A phenylalanine sits among leucines near the start of the target chain, offering a binder a greasy patch flanked by charged side chains. The target is the ATP-dependent Clp protease ATP-binding subunit ClpB from Butyrivibrio, possibly just one domain of it. All structures and binding effects described here come from computation, and none has been measured.

Target sequence: MLRFLKKVTQRELEDINEQLRLNASNNYRDATLDNLKELETKYRELSEKGRLNKEQSEHYGKMIDDYKAEFKGFTHKEQKAGW

Starting design, a minibinder of 84 residues: SRRELNRILLGFADEFDALEAFLRLGLISAAAATAEGIRIVREKSREVYRRELGRDPTEAEVEALQRIVGAKLREEFEEIEANQ

This is the structural model for those sequences.
């Protein structure tokens, strides 16, 4: 992977994102939502440990927000404040 | 925006990784790999924008993306080639 892409990505978060996109493409709603919870949990963990640079934090923060908006209509039982 | 740009650039990561691999194997030059990367961006930008951002790019966005990708690929591919 080229340096300008490596600067923005983080391996553990990308692995979860790949699984999320696979499950979403197969219409596996519950698995997709589980991946989103996993993604947000890992994102917060890495952020609290200082393991994300500014560009990584912005990229994955936006990604999580976009997924929450996209998946808001999948199930009401999994709602958090605002989604 | 910078976040949108990064999502779009990552949408080409597999194609760019393939070009890097061909370059490291000596199968293409840095110039040829860069030109192919620009061609891929021109050909697939609409698909990537729709997938990543849910909208079509403007003509100005496609033009800017080609310039950005061209500069980034040229820099890294020339460095790889020079170190062979």
């Amino acid at each position: 992977m080229l340096r300008f892409l490596k600067k923005v990505t983080q391996r553990e978060l990308e692995d979860i994102n790949e699984q999320l996109r696979l499950n979403a493409s197969n219409n596996y709603r519950d698995a997709t939502l589980d991946n989103l919870k996993e993604l947000e949990t890992k994102y917060r963990e890495l952020s609290e440990k200082g393991r994300l640079n500014k560009e990584q934090s912005e990229h994955y923060g936006k990604m999580i927000d976009d997924y929450k908006a996209e998946f808001k209509g999948f199930t009401h039982k999994e709602q958090k404040a605002g989604w | 925006s910078r976040r949108e740009l990064n999502r779009i650039l990552l949408g080409f990561a597999d194609e760019f990784d393939a070009l890097e691999a061909f370059l490291r194997l000596g199968l293409i030059s840095a110039a040829a790999a860069t030109a192919e990367g620009i061609r891929i961006v021109r050909e697939k930008s609409r698909e990537v924008y729709r997938r990543e951002l849910g909208r079509d790019p403007t003509e100005a966005e496609v033009e800017a993306l080609q310039r950005i990708v061209g500069a980034k690929l040229r820099e890294e591919f020339e460095e790889i080639e020079a170190n062979q």

At the outset, binder helices 1 and 3 lie against the target's L2, F4 and L5, with salt bridges around the edges. The starting design is the running best until another replaces it.

What happens when E76->K, F77->M and E79->W are made together in binder helix 3? Predicted affinity is far lower, and the combination is dropped. In the starting design, E76 lies against the target's L2 and R3 and hydrogen bonds to the backbone of R3 and F4. Binder F77 rests on L2, and E79 forms a salt bridge with R3. The mutant cannot be placed reliably. Removing both acids and putting a lysine near an arginine is a plausible cause, but no single mutation can be blamed.

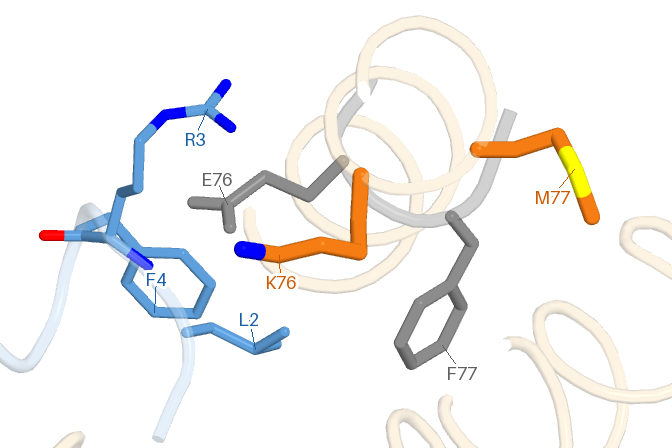
E76->K and F77->M are overlaid on the earlier pose near target L2, R3 and F4, with old side chains gray, new ones orange and target residues blue. These views use one predicted model apiece and draw its polar contacts as dashes; the text goes by what most predictions agree on, which may be fewer bonds.

How does the binder respond to L10->M in helix 1? Its predicted affinity is lower, so leucine stays. L10 nestles against the target's L5, T9 and H59, whereas the methionine version has no dependable pose. Both residues are hydrophobic, which suggests that shape matters here: branched leucine may fill the space better than a longer, more flexible chain.

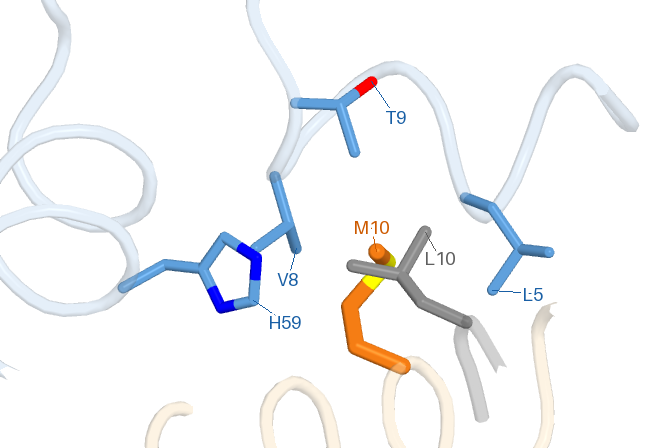
L10->M is shown with target L5, V8, T9 and H59.

What comes of combining N6->D and D17->E in helix 1 with K72->N in helix 3? Predicted affinity is higher, and this design becomes the running best. D6 keeps the asparagine's contact with target V8 and adds a salt bridge to target R11. Where D17 only grazed the target's M1 and L2, the longer E17 lies against M1 and L5 and hydrogen bonds to the L2 backbone. N72 rests on target F4, as the lysine did.

The pose also shifts. Binder R2 pairs with target D15, though it comes close to the like charge of R11. Binder R3 leaves target E58 and K62, and binder L9 leaves F4. The extra reach of E17 is an appealing explanation, but the gain belongs to the mutations as a group.

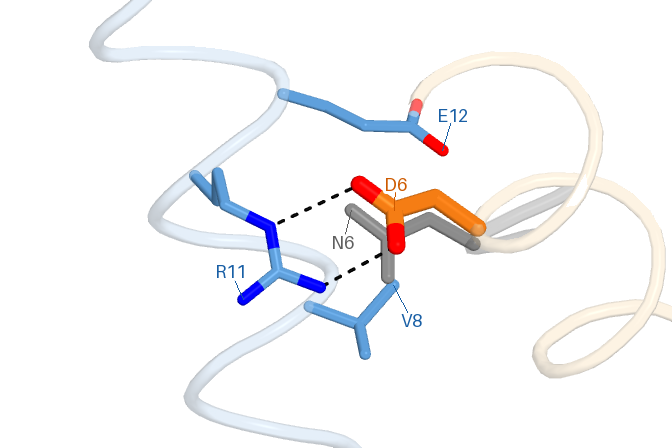
N6->D is shown with target V8, R11 and E12, the old binder overlaid on the new pose.

Where does A13->V in helix 1 take the design? It gives higher predicted affinity and is carried forward. Alanine touched the target's L5 and R51, while valine sits against L5 and T9, probably filling that partly hydrophobic surface more fully. The binder moves again: its R2 gives up target R11 and D15, its R3 meets target E55, and its R7 meets E55 and E58. The benefit may come from this resettling as well as from the valine's own contacts.

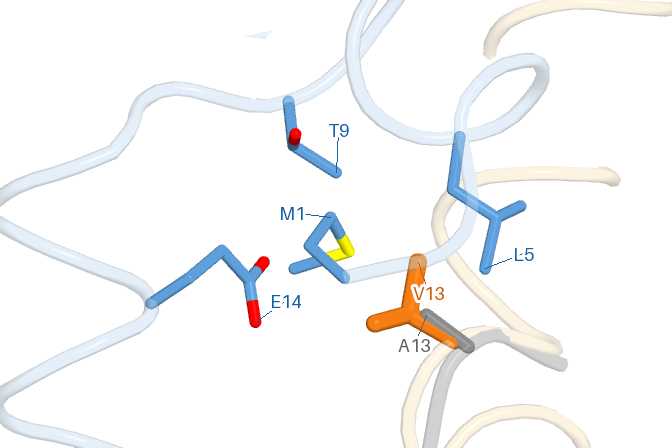
A13->V is shown with target M1, L5, T9 and E14, the old binder overlaid on the new pose.

What is the effect of D6->Y and F16->V in helix 1, together with R51->Y in helix 2? The design has much lower predicted affinity and is set aside. In the running best, D6 touches target V8, F16 covers target F4 and L5, and binder R51 lies along target K62. No trustworthy pose emerges for the mutant. Valine could leave a gap where the phenylalanine ring was, and either tyrosine could crowd its surroundings, but these effects cannot be separated.

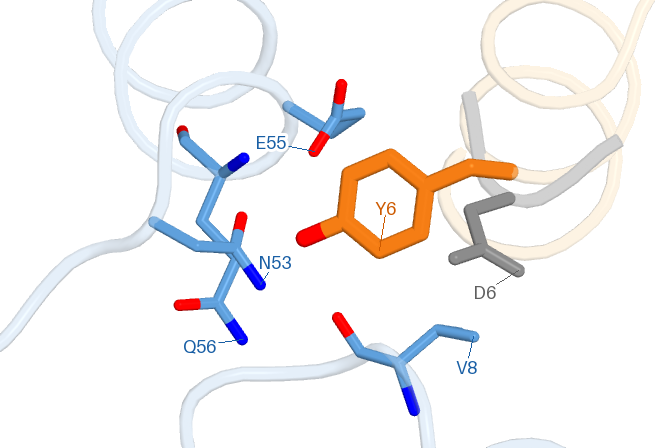
D6->Y is overlaid on the earlier pose with target V8, N53, E55 and Q56.

How does E79->K in helix 3 fare alone? Predicted affinity ends up far lower, and the glutamate is retained. E79 forms a salt bridge with target R3, and with lysine there the complex cannot be modelled with confidence. Turning attraction into repulsion is the likely reason. The earlier design containing E79->W also lacked this acid, which fits a need for negative charge here.

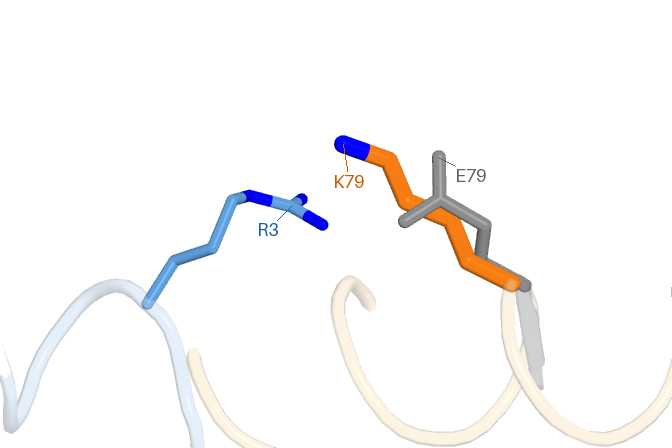
E79->K is overlaid on the earlier pose beside target R3.

What does I80->D in helix 3 do? It leads to lower predicted affinity and is not kept. Isoleucine only brushes target L2, and aspartate makes no lasting contact. So small a contact explains little, though a charge beside a hydrophobic patch may be unwelcome, and aspartate is also a poorer helix former.

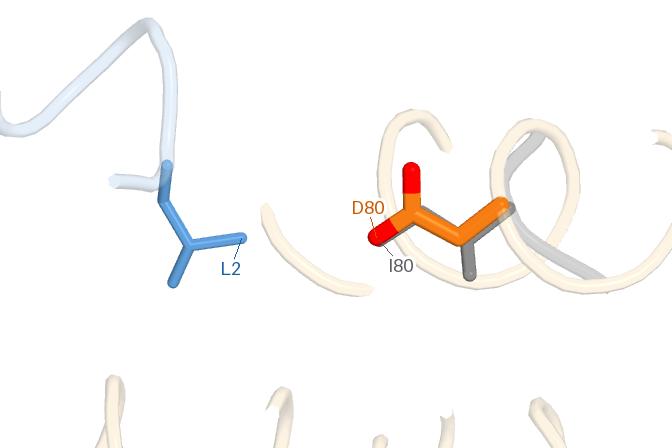
I80->D is shown beside target L2.

What follows from F16->P in helix 1? Predicted affinity is much lower, leaving the running best in place. The phenylalanine ring covers target F4 and L5, while the proline design has no reliable placement. Proline lacks the backbone hydrogen a helix needs and may distort it. It also shares with the earlier valine a lack of aromatic bulk, so lost coverage could contribute in both designs.

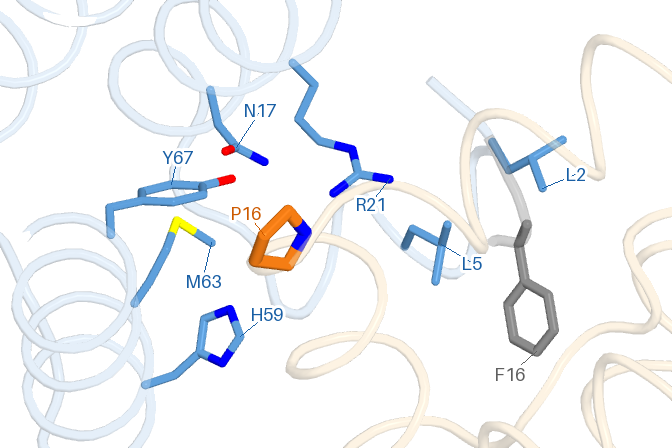
F16->P is overlaid on the earlier pose with target L2, L5, N17, R21, H59, M63 and Y67.

How does the design take F77->R in helix 3? The result is far lower predicted affinity, and phenylalanine remains. F77 presses on target L2, but the arginine mutant's pose is uncertain. A charged group is presumably a poor partner for leucine. Methionine appeared here only alongside other mutations, so whether another hydrophobic residue would serve is unresolved.

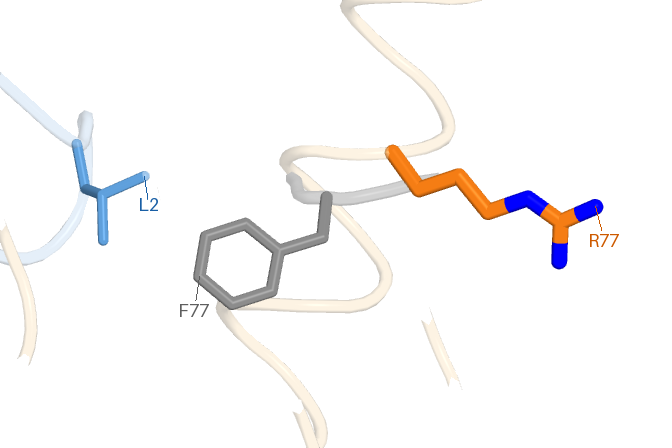
F77->R is overlaid on the earlier pose beside target L2.

What about E17->W in helix 1? Predicted affinity is again far lower, so E17 stays. Glutamate lays its carbon chain against target M1 and L5 and accepts a hydrogen bond from the L2 backbone. The tryptophan design finds no convincing pose. Its bulky ring cannot accept that bond as a carboxylate does, and it may not fit the space.

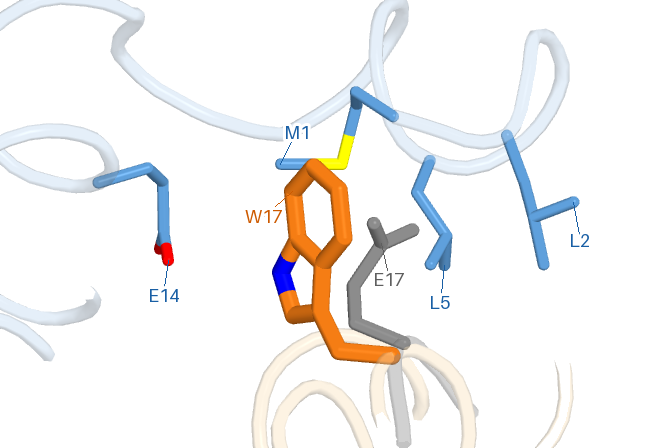
E17->W is overlaid on the earlier pose with target M1, L2, L5 and E14.

What does A18->R in helix 1 bring? Predicted affinity is higher, making this the new running best. Neither alanine nor arginine holds a steady contact with the target, so the contacts do not explain the gain. An indirect effect on the binder's fold or overall charge is possible.

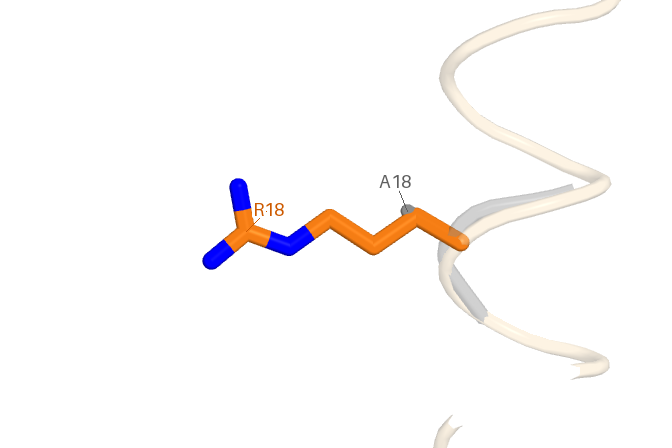
A18->R is shown with no target residue close enough to draw.

How does E81->Q in helix 3 compare? Predicted affinity is about the same, and the mutation is not adopted. Neither side chain engages the target, which may be why removing this charge matters little.

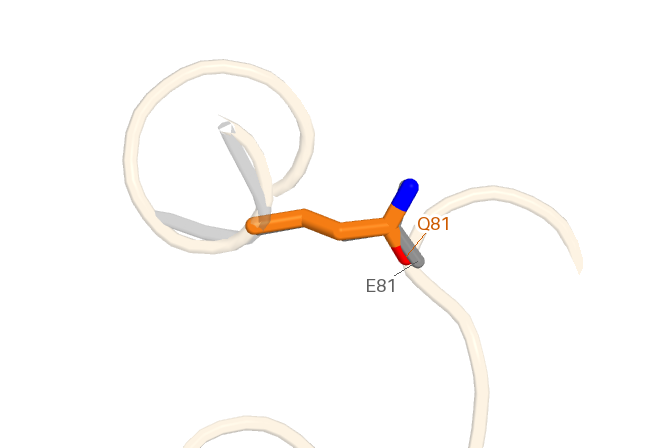
E81->Q is shown with no target residue within drawing range.

What results from T34->V in helix 2? Predicted affinity is essentially unchanged, so the running best keeps threonine. The mutation swaps a hydroxyl for a methyl group of similar size, and neither residue has a persistent target contact.

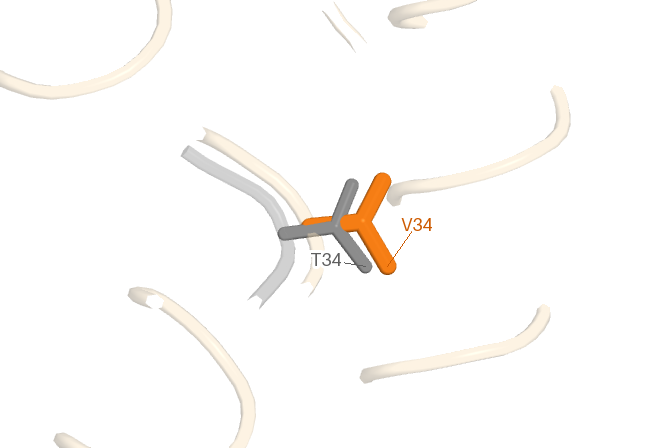
T34->V is shown without target residues, as none is near enough.

And A31->D, also in helix 2? It leaves predicted affinity roughly level and is not carried forward. Both residues stay clear of the target, and the added charge appears to be tolerated there.

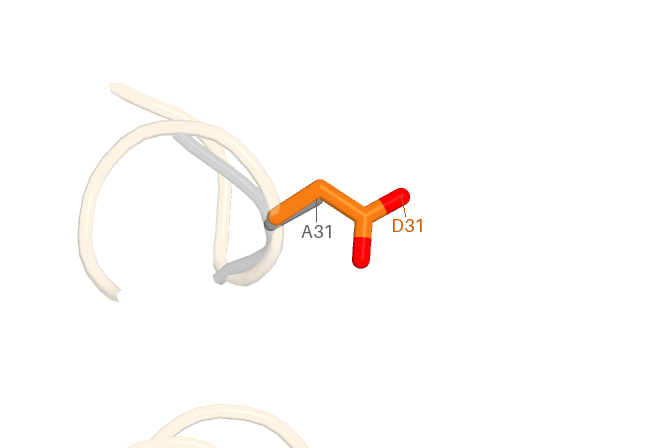
A31->D is shown with no target residue near enough to include.

What happens with E52->R in helix 2? Much lower predicted affinity results, and glutamate is kept. In the running best, E52 both lies against target H59 and hydrogen bonds to it. Arginine keeps a hydrogen bond but loses the packing. Binder R7 also leaves target E58 and H59, forming a salt bridge with E55 but approaching the positive K54, while binder R3 loses E55. The longer, oppositely charged side chain seems to unsettle this whole edge of the interface.

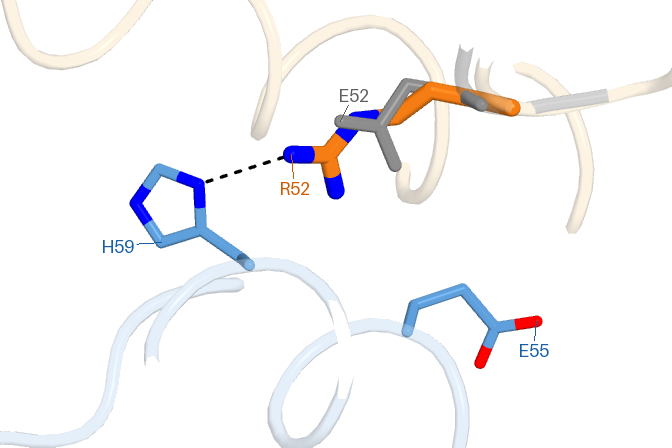
E52->R is shown with target E55 and H59, the old binder overlaid on the new pose.

What is the outcome of D6->N, V13->T and E17->D together in helix 1? Predicted affinity is far lower, and none is retained. In the running best, D6 touches target V8, V13 meets L5 and T9, and E17 reaches M1, L5 and the L2 backbone. The mutant cannot be positioned with any certainty. Positions 6 and 17 revert to their starting residues, while threonine brings a hydroxyl to a spot beside leucine. Shorter reach and added polarity may both contribute, though their shares are unknown.

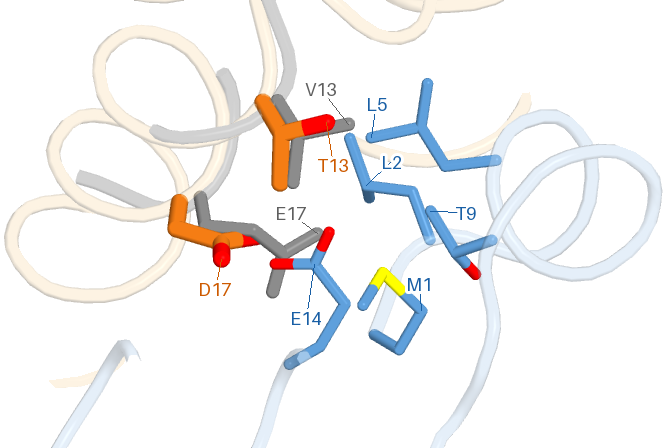
V13->T and E17->D are overlaid on the earlier pose with target M1, L2, L5, T9 and E14.

The best design overall carries N6->D, A13->V, D17->E, A18->R and K72->N. Its predicted affinity is far higher than that of the starting design, and its interface is modelled with confidence.

Final sequence: SRRELDRILLGFVDEFERLEAFLRLGLISAAAATAEGIRIVREKSREVYRRELGRDPTEAEVEALQRIVGANLREEFEEIEANQ

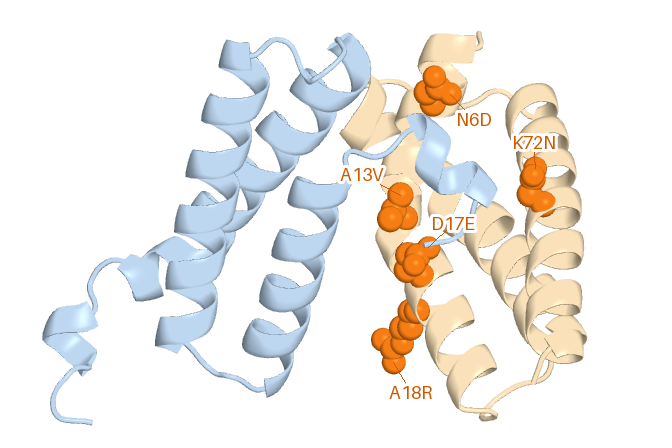
The final complex shows the target in pale blue, the binder in pale orange and side chains that differ from the start as orange spheres.

For this target, the predictions favor hydrophobic coverage of its L2, F4 and L5. Binder F16 and F77 supply aromatic rings, accompanied by L73, while the branched L10 and V13 fit near target T9. They also favor glutamates around that patch: binder E17 and E76 reach the exposed backbone near the target's start, E79 pairs with target R3, and E52 meets target H59. Further out, binder R7 pairs with target E58 and binder D14 with target R21, though neither was mutated. Arginine at binder position 18 is favored for unclear reasons, and positions 31, 34 and 81 tolerate the mutations tried.

The predictions argue against positive charge at binder positions 52, 77 and 79, proline at 16, tryptophan at 17, methionine at 10 and aspartate at 80.